# Design review: a minibinder against a Planctomycetaceae sugar-binding domain

Target, a glycosyl hydrolase family 2 sugar-binding domain-containing protein from a Planctomycetaceae bacterium: MSDVPLLWEPYDRHWIRLRGPWDITWHDGEGGIESPRRVKLPASWSELFENRSGTARFERRFQRPTNLDADERVVITICEVKCTVMAMLNNETLSPLREPLGDPANVPGKDPLSFDVTDLLRSTNLLSLELSVSEPISSETPCGLWQPVFLEVITLV

Starting binder, 94 residues: MSRLDPRRLKFLYPDEDDPDEDIENLVIAVSRFRQGGHRYRQTDAAYDPAEDVVYLAVKDITDGDPEDGEVYFVRVDLDKLRRGDIEDALELLQ

Predicted starting complex, target first:
Amino acid sequence: MSDVPLLWEPYDRHWIRLRGPWDITWHDGEGGIESPRRVKLPASWSELFENRSGTARFERRFQRPTNLDADERVVITICEVKCTVMAMLNNETLSPLREPLGDPANVPGKDPLSFDVTDLLRSTNLLSLELSVSEPISSETPCGLWQPVFLEVITLV
Amino acid sequence: MSRLDPRRLKFLYPDEDDPDEDIENLVIAVSRFRQGGHRYRQTDAAYDPAEDVVYLAVKDITDGDPEDGEVYFVRVDLDKLRRGDIEDALELLQ
Repeated sequence: MSDVPLLWEPYDRHWIRLRGPWDITWHDGEGGIESPRRVKLPASWSELFENRSGTARFERRFQRPTNLDADERVVITICEVKCTVMAMLNNETLSPLREPLGDPANVPGKDPLSFDVTDLLRSTNLLSLELSVSEPISSETPCGLWQPVFLEVITLV
Repeated sequence: MSRLDPRRLKFLYPDEDDPDEDIENLVIAVSRFRQGGHRYRQTDAAYDPAEDVVYLAVKDITDGDPEDGEVYFVRVDLDKLRRGDIEDALELLQ
């Protein structure tokens, strides 16, 4: 079921949520590598890993949206992650956008980190987000993928 | 949708014990489509496990976002979608 934020959509964007499940692989300089597990996002770091510091890789697949027009870009956007993020699509490292595409007032949350993936899309895609947290976190100040992960289709003017 | 009872639908919120990721991934492919000269975008989706069918709620955005949000329903034949028969998989309902 779509939650309240999908009631309205900005004129220049189509928002698709990548809810899950995601495959998580923990990699921690202290705890080593744990077996992968499947989780649904959004979920905060403390929900998934308690107060552990370290690195986790979140992976999922998604199909390319059909009916993309020539003036549209496909962008992965995550918000308020408050930690180091390395992103890949189809094993290609992604560089974050320096400036928002489309109307900057229409980004889907605070402190967005966005990656234009349009030219890397295949029919089936593997998205990897590797997050690194160096300090203990509390439930009062969440970090990680506790906000929705968006696949945005942005119409350029 | 006279045969559809919304209370038996499983909305697309997979849990840790349910490998429903394939259905959500497939539905992303049809989240936006064109039919009959109209442009549609998905606003919601629900899975009927008894029939192995997804129902999409879509809005007609041909002339921009409709202000009072009229919604149409689309039945998605998952077998056709899995085979890549995307246009034939979508049936716009009354």

The site spans target strands carrying His14, Ile16 and Arg60 to Gln63, and loops carrying Arg19 to Pro21 and Thr66 to Asp69. It is rich in arginine, with some nonpolar surface and exposed backbone. The binder meets it with its first helix, first two strands and nearby loops.

All structures and binding changes here are computed, and none is measured in the lab. Each trial modifies the reference, the best design up to that point, and is compared with it.

## S31K/R34K/R41T

Binder Ser31 rests against target Ile16, and binder Arg41 against target His14. The binder's Arg34 hydrogen-bonds to target Asn67 and pairs with Asp69. With S31K/R34K/R41T, predicted binding drops sharply, and no reliable pose emerges. Lysine keeps the charge at 34, so the cause may be lost arginine geometry or crowding at 31.

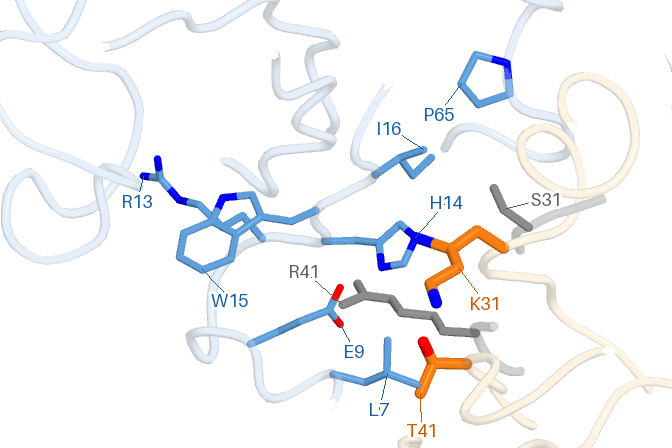
S31K and R41T near target His14 and Ile16, with old side chains gray, new ones orange and target residues blue. These views use one predicted model apiece and draw its polar contacts as dashes; only those that persist from model to model count as bonds in the text.

## N25S/L26N/S31M

On the binder's helix, Asn25 hydrogen-bonds to target Arg60 and the Arg61 backbone and packs against Phe62, while Leu26 grazes target Gln63. Binder Ser31 meets target Ile16. The N25S/L26N/S31M variant is predicted to underperform the reference. Its placement is uncertain, but serine may be too short to replace the asparagine, and both new residues at 25 and 26 are poor helix formers.

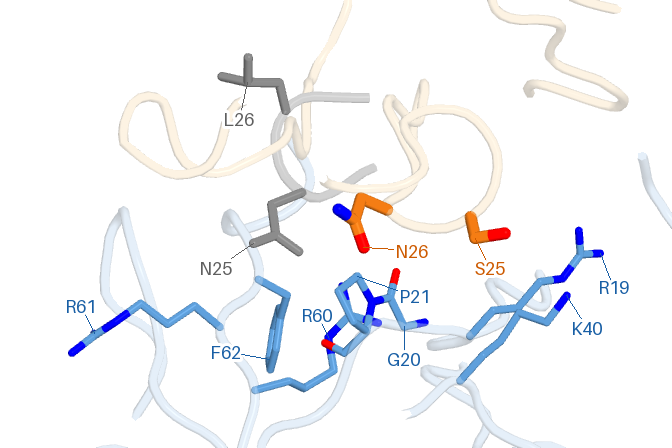
N25S and L26N overlaid on the earlier pose, with target Arg60, Arg61 and Phe62.

## E21N/F33A

The binder's loop residue Glu21 has no lasting target contact, and its strand residue Phe33 only brushes target Asn67. The E21N/F33A variant's modelled grip is looser than before, with no dependable pose. Direct contacts do not explain this. Phe33 may support the strand bearing binder Arg32 and Arg34.

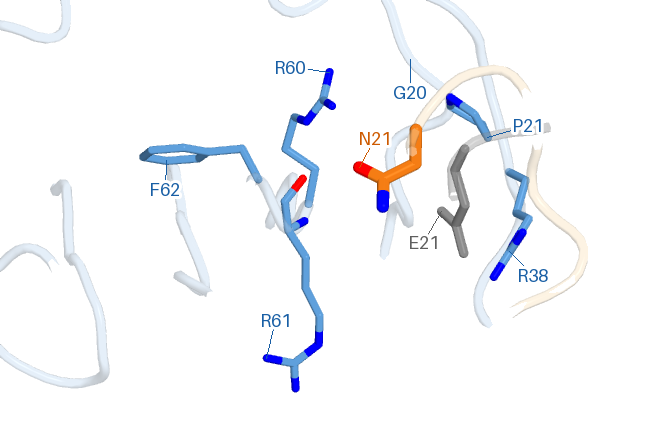
E21N overlaid on the earlier pose, with target Pro21, Arg38 and Arg60.

## F11W/Y13Q

In a binder loop, Phe11 makes no steady contact and Tyr13 lies against target Arg19. With F11W/Y13Q, predicted binding stays about level, so the reference is kept. Trp11 also stays off the target, and Gln13 hardly reaches Arg19. Binder Glu24 loses its salt bridge to target Arg60, while binder Glu67 gains packing on target Trp8 and binder Asp65 nears the like-charged target Glu9. These changes may offset one another.

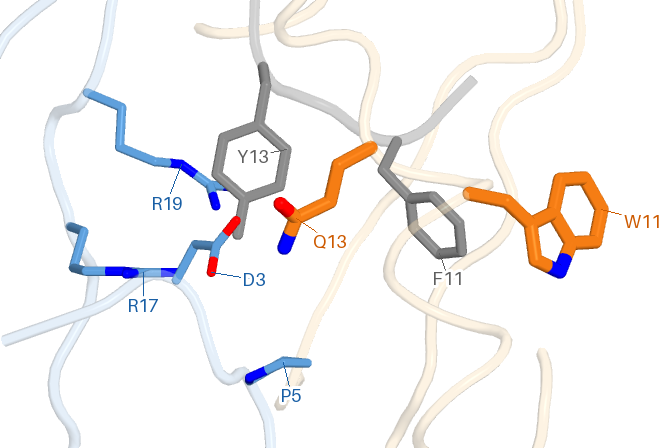
F11W and Y13Q near target Arg17 and Arg19, with the old binder overlaid on the new pose.

## E24D/R41E

Binder Glu24 reaches from the helix to target Arg60 and the Gly20 backbone, and binder Arg41 packs against target His14. The E24D/R41E variant falls far below the reference in predicted binding and has no credible pose. Aspartate may be too short to span both partners, while glutamate at 41 could bring negative charge toward acidic target residues.

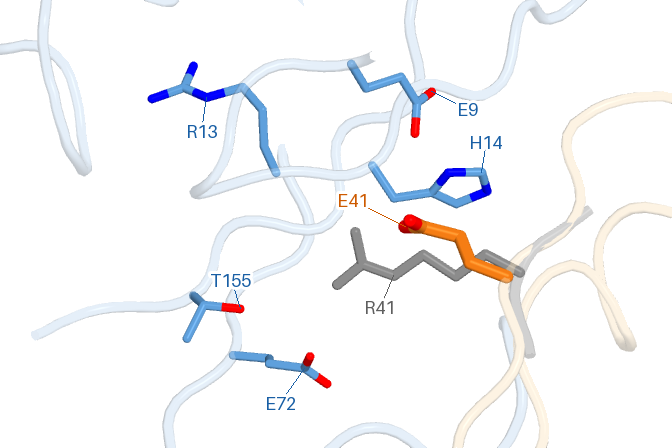
R41E with target Glu9, Arg13, His14 and Glu72.

## R34F/D65E

Binder Arg34 engages target Asn67 and Asp69, and the binder's loop residue Asp65 skims target Glu9. The R34F/D65E variant's computed grip is much looser than before, and its position is unresolved. Phenylalanine offers neither a side-chain hydrogen bond nor a charge, and a longer acid at 65 might add repulsion.

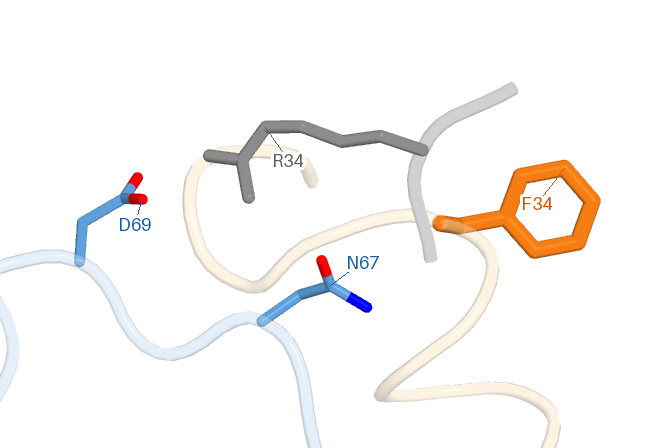
R34F overlaid on the earlier pose, with target Asn67 and Asp69.

## Y13Q/E24L/Q42I

Binder Tyr13 leans on target Arg19, binder Glu24 bonds to target Gly20 and Arg60, and binder Gln42 lightly touches target His14. With Y13Q/E24L/Q42I, predicted binding falls steeply and no trustworthy pose remains. Y13Q was tolerated alongside F11W, which points toward the other substitutions. Leucine at 24 is a likely culprit, since it cannot hydrogen-bond through its side chain.

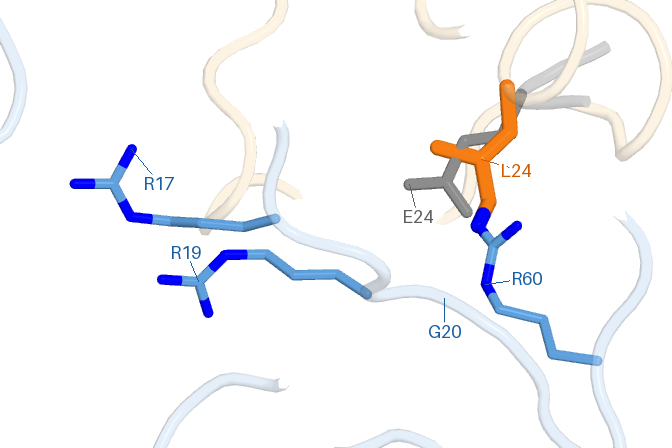
E24L with target Arg19, Gly20 and Arg60.

## L12A/L26G

The binder's Leu12, in a loop, has no steady target contact, and its Leu26 just reaches target Gln63. The L12A/L26G variant is expected to bind less well than the reference, and its pose is unsettled. With so little contact to lose, the cause may be internal: glycine tends to destabilize helices, and either leucine could support the fold.

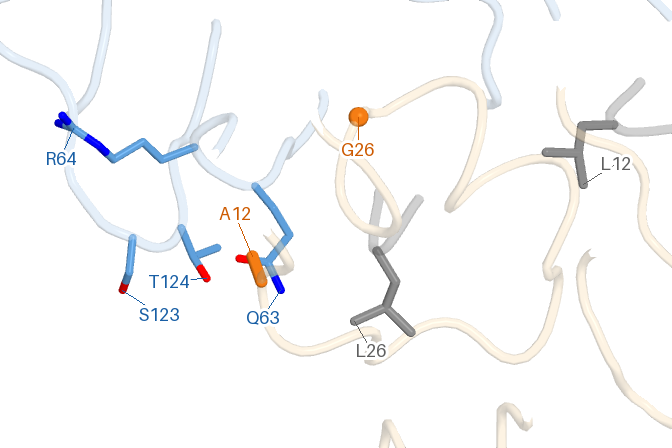
L12A and L26G overlaid on the earlier pose, with target Gln63 and Arg64.

## I28S/R41S/T43Q

Binder Ile28 packs from the helix onto target Ile16. On the binder's second strand, Arg41 meets target His14 and Thr43 has no regular partner. The I28S/R41S/T43Q variant's predicted grip is far weaker than before, without a reliable pose. A small polar serine probably leaves Ile16 poorly covered, though losing Arg41 could matter as much.

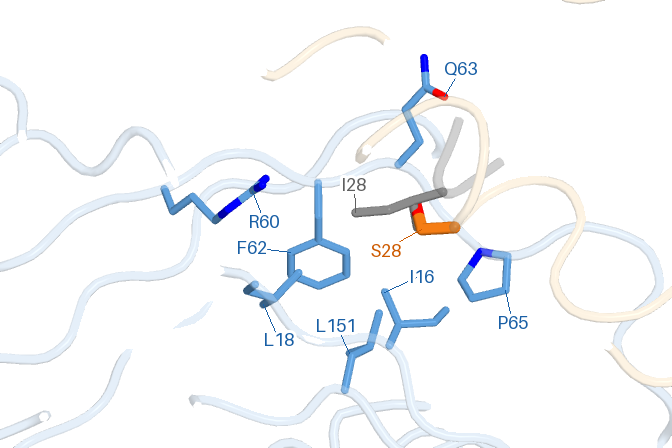
I28S with target Ile16, Leu18, Phe62 and Pro65.

## F11P/A29E

Binder Phe11 has no steady partner on the target. Binder Ala29, on the helix, packs against target Gln63 and hydrogen-bonds through its backbone to Thr66. With F11P/A29E, predicted binding rises, and the variant becomes the reference. Glu29 keeps the same contacts and Pro11 adds none, so contacts do not explain the gain. Proline may stiffen the loop, or glutamate may suit the site's positive charge.

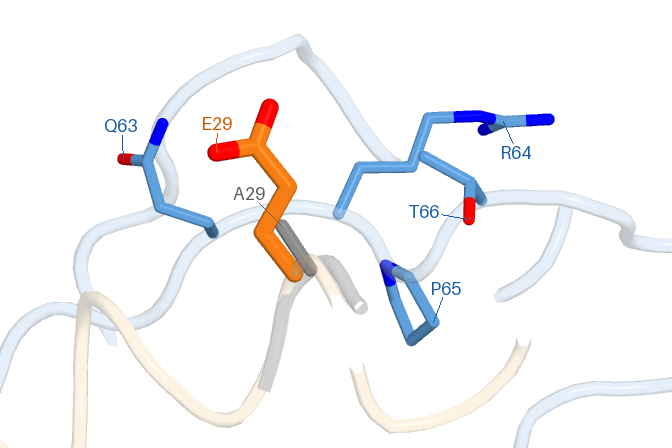
A29E with target Gln63, Arg64, Pro65 and Thr66.

## P14G/A46L

The binder's loop residue Pro14 sits against target Gly20 and Pro21, while its strand residue Ala46 makes no steady contact. The P14G/A46L variant is predicted to outperform the reference by a wide margin, and both substitutions are carried forward.

Gly14 only grazes target Lys40, but that lysine now hydrogen-bonds to the backbone of binder Asp15 and forms a salt bridge with binder Asp18. Glycine plausibly frees the acidic loop to reach it. Leu46 stays off the target but could contribute through the fold.

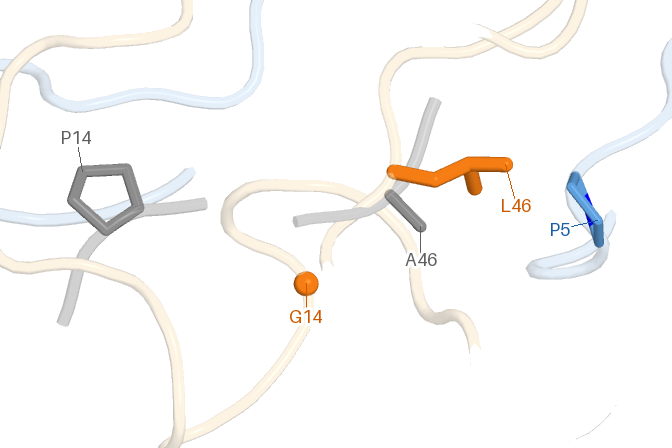
P14G and A46L with target Pro5, the old binder overlaid on the new pose.

## P6S/D44E/D88G

In this reference, binder Asp44 forms a salt bridge from the second strand to target Arg19. The binder's loop residues Pro6 and Asp88 have no steady contact. The P6S/D44E/D88G variant's modelled grip is tighter than before, making it the new reference. Glu44 keeps the bridge, and binder Tyr13 gains packing on target Lys40. The longer acid may reach Arg19 more comfortably, although Ser6 and Gly88, still off the interface, could share the credit.

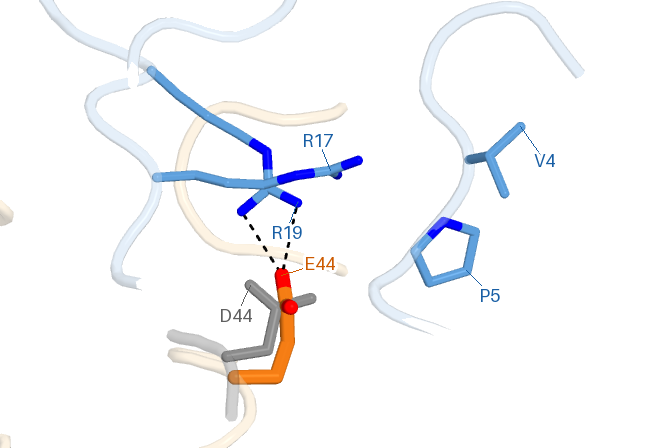
D44E with target Arg17 and Arg19.

## E29M/S31T

Binder Glu29 contacts target Gln63 and Thr66, and binder Ser31 touches target Ile16. With E29M/S31T, predicted binding drops heavily, and the reference stands.

Met29 keeps its predecessor's contacts and Thr31 adds target His14, but the binder shifts. Its Tyr13 leaves target Gly20, Pro21 and Lys40, while its Gly14 bonds to target Arg19 and its Glu21 reaches target Pro21 and Arg38. Branching at 31 may displace the binder, or the charge at 29 may be missed.

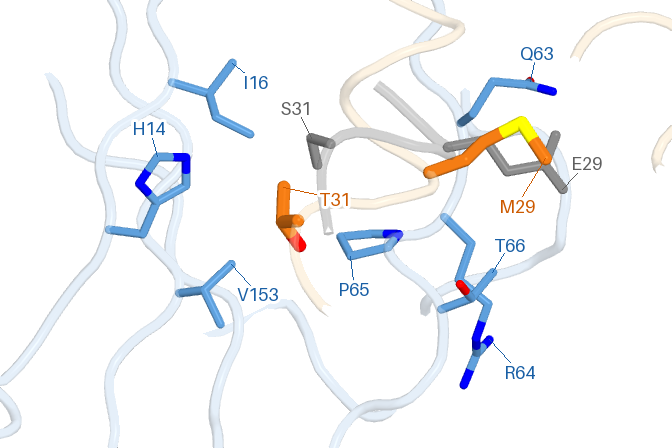
E29M and S31T with target His14, Ile16, Gln63 and Thr66.

## L12V/D22E

In the binder's loops, Leu12 now brushes target Arg19, and Asp22 packs on target Pro21 and pairs with Arg38. The L12V/D22E variant trails the reference by far in computed binding and has no dependable pose. Both substitutions preserve chemical character, so shape is the likely issue: glutamate may fit the space beside Pro21 poorly, or valine may distort its loop.

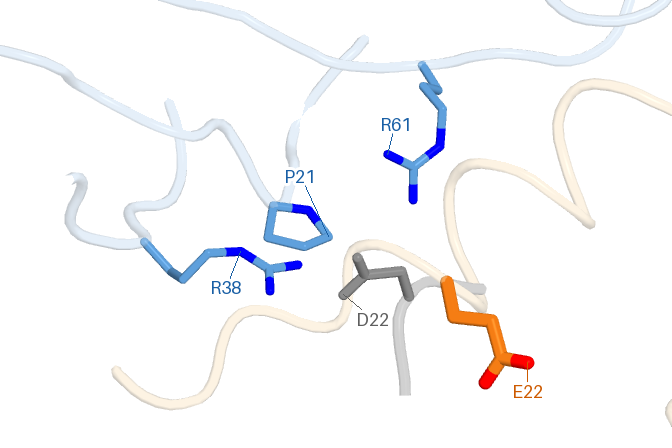
D22E overlaid on the earlier pose, with target Pro21 and Arg38.

## L26N/E44A

Binder Leu26 has marginal contact with target Gln63, and binder Glu44 pairs with target Arg19. The L26N/E44A variant's expected grip is much looser than before, and it cannot be placed reliably. Alanine cannot form the salt bridge, but L26N also appeared in an earlier setback and may weaken the helix.

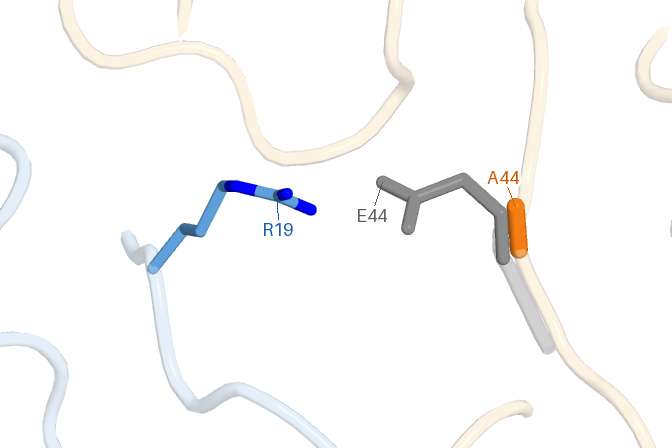
E44A overlaid on the earlier pose, with target Arg19.

## D22E/E24Q/E29H

Binder Asp22 meets target Pro21 and Arg38. Binder Glu24 packs on target Leu18 and Arg19, bonds to the Arg19 and Gly20 backbone, and pairs with Arg60. Binder Glu29 contacts target Gln63 and Thr66. With D22E/E24Q/E29H, predicted binding declines sharply, leaving the reference unchanged.

Glu22 loses steady contact, Gln24 touches only target Pro21, and binder Asp18 parts from target Lys40. His29 adds a bond to the target's Arg64 backbone, and binder Pro66 and Glu67 gain contacts around target Tyr11. These apparently cannot replace the lost charge pairs.

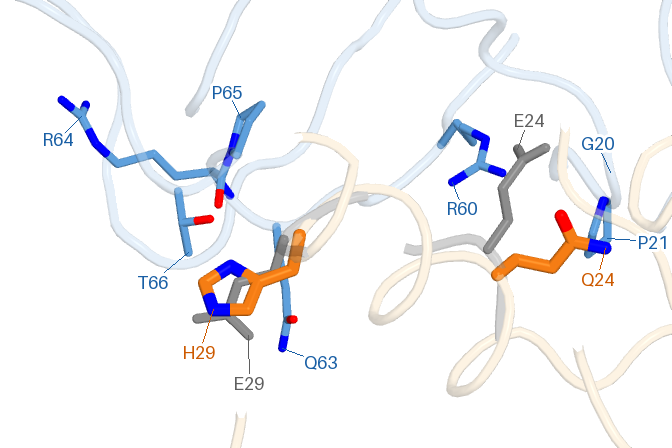
E24Q and E29H with target Pro21, Arg60, Arg64 and Thr66.

## The best design

The best design carries P6S/F11P/P14G/A29E/D44E/A46L/D88G. It is predicted to bind far better than the start, with a confidently modelled interface.

Final sequence: MSRLDSRRLKPLYGDEDDPDEDIENLVIEVSRFRQGGHRYRQTEALYDPAEDVVYLAVKDITDGDPEDGEVYFVRVDLDKLRRGDIEGALELLQ

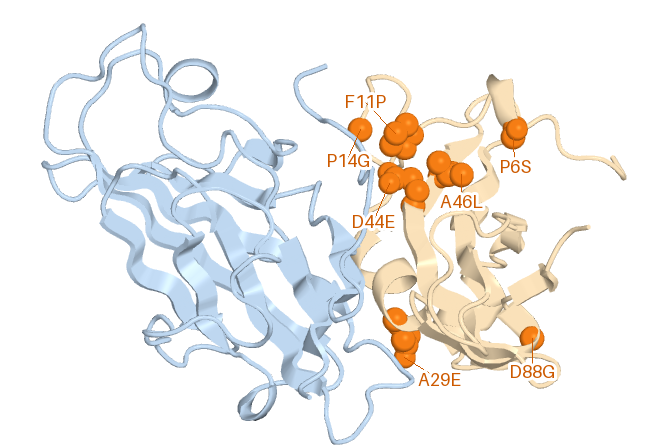
The final complex, with the target pale blue, the binder pale orange and side chains that differ from the start as orange spheres.

## What this target wants

The predictions favor acids placed to meet the target's basic residues: binder Asp18 at Lys40, Asp22 at Arg38, Glu24 at Arg60 and Glu44 at Arg19. Length seems to matter along with charge, since variants with Glu22 or Asp24 fare poorly. Glycine at binder position 14 appears to help its loop engage target Lys40, where binder Tyr13 also packs.

Around target Ile16, the models favor a hydrophobic Ile28 and a small Ser31 on the binder. Binder Asn25 and Glu29 hydrogen-bond backbone to backbone with target Gln63 and Thr66. The binder's strands need arginines here: Arg32, never substituted, engages target His14, Asn67, Val153 and Glu72, while Arg34 bonds to Asn67 and Arg41 packs on His14.

The predictions argue against removing the acids at binder positions 24 and 44, enlarging Ser31, or replacing Arg34 or Arg41. Binder Leu12, Leu26 and Phe33 also deserve caution despite their slight contact. Every trial combines substitutions, so each of these preferences remains an inference.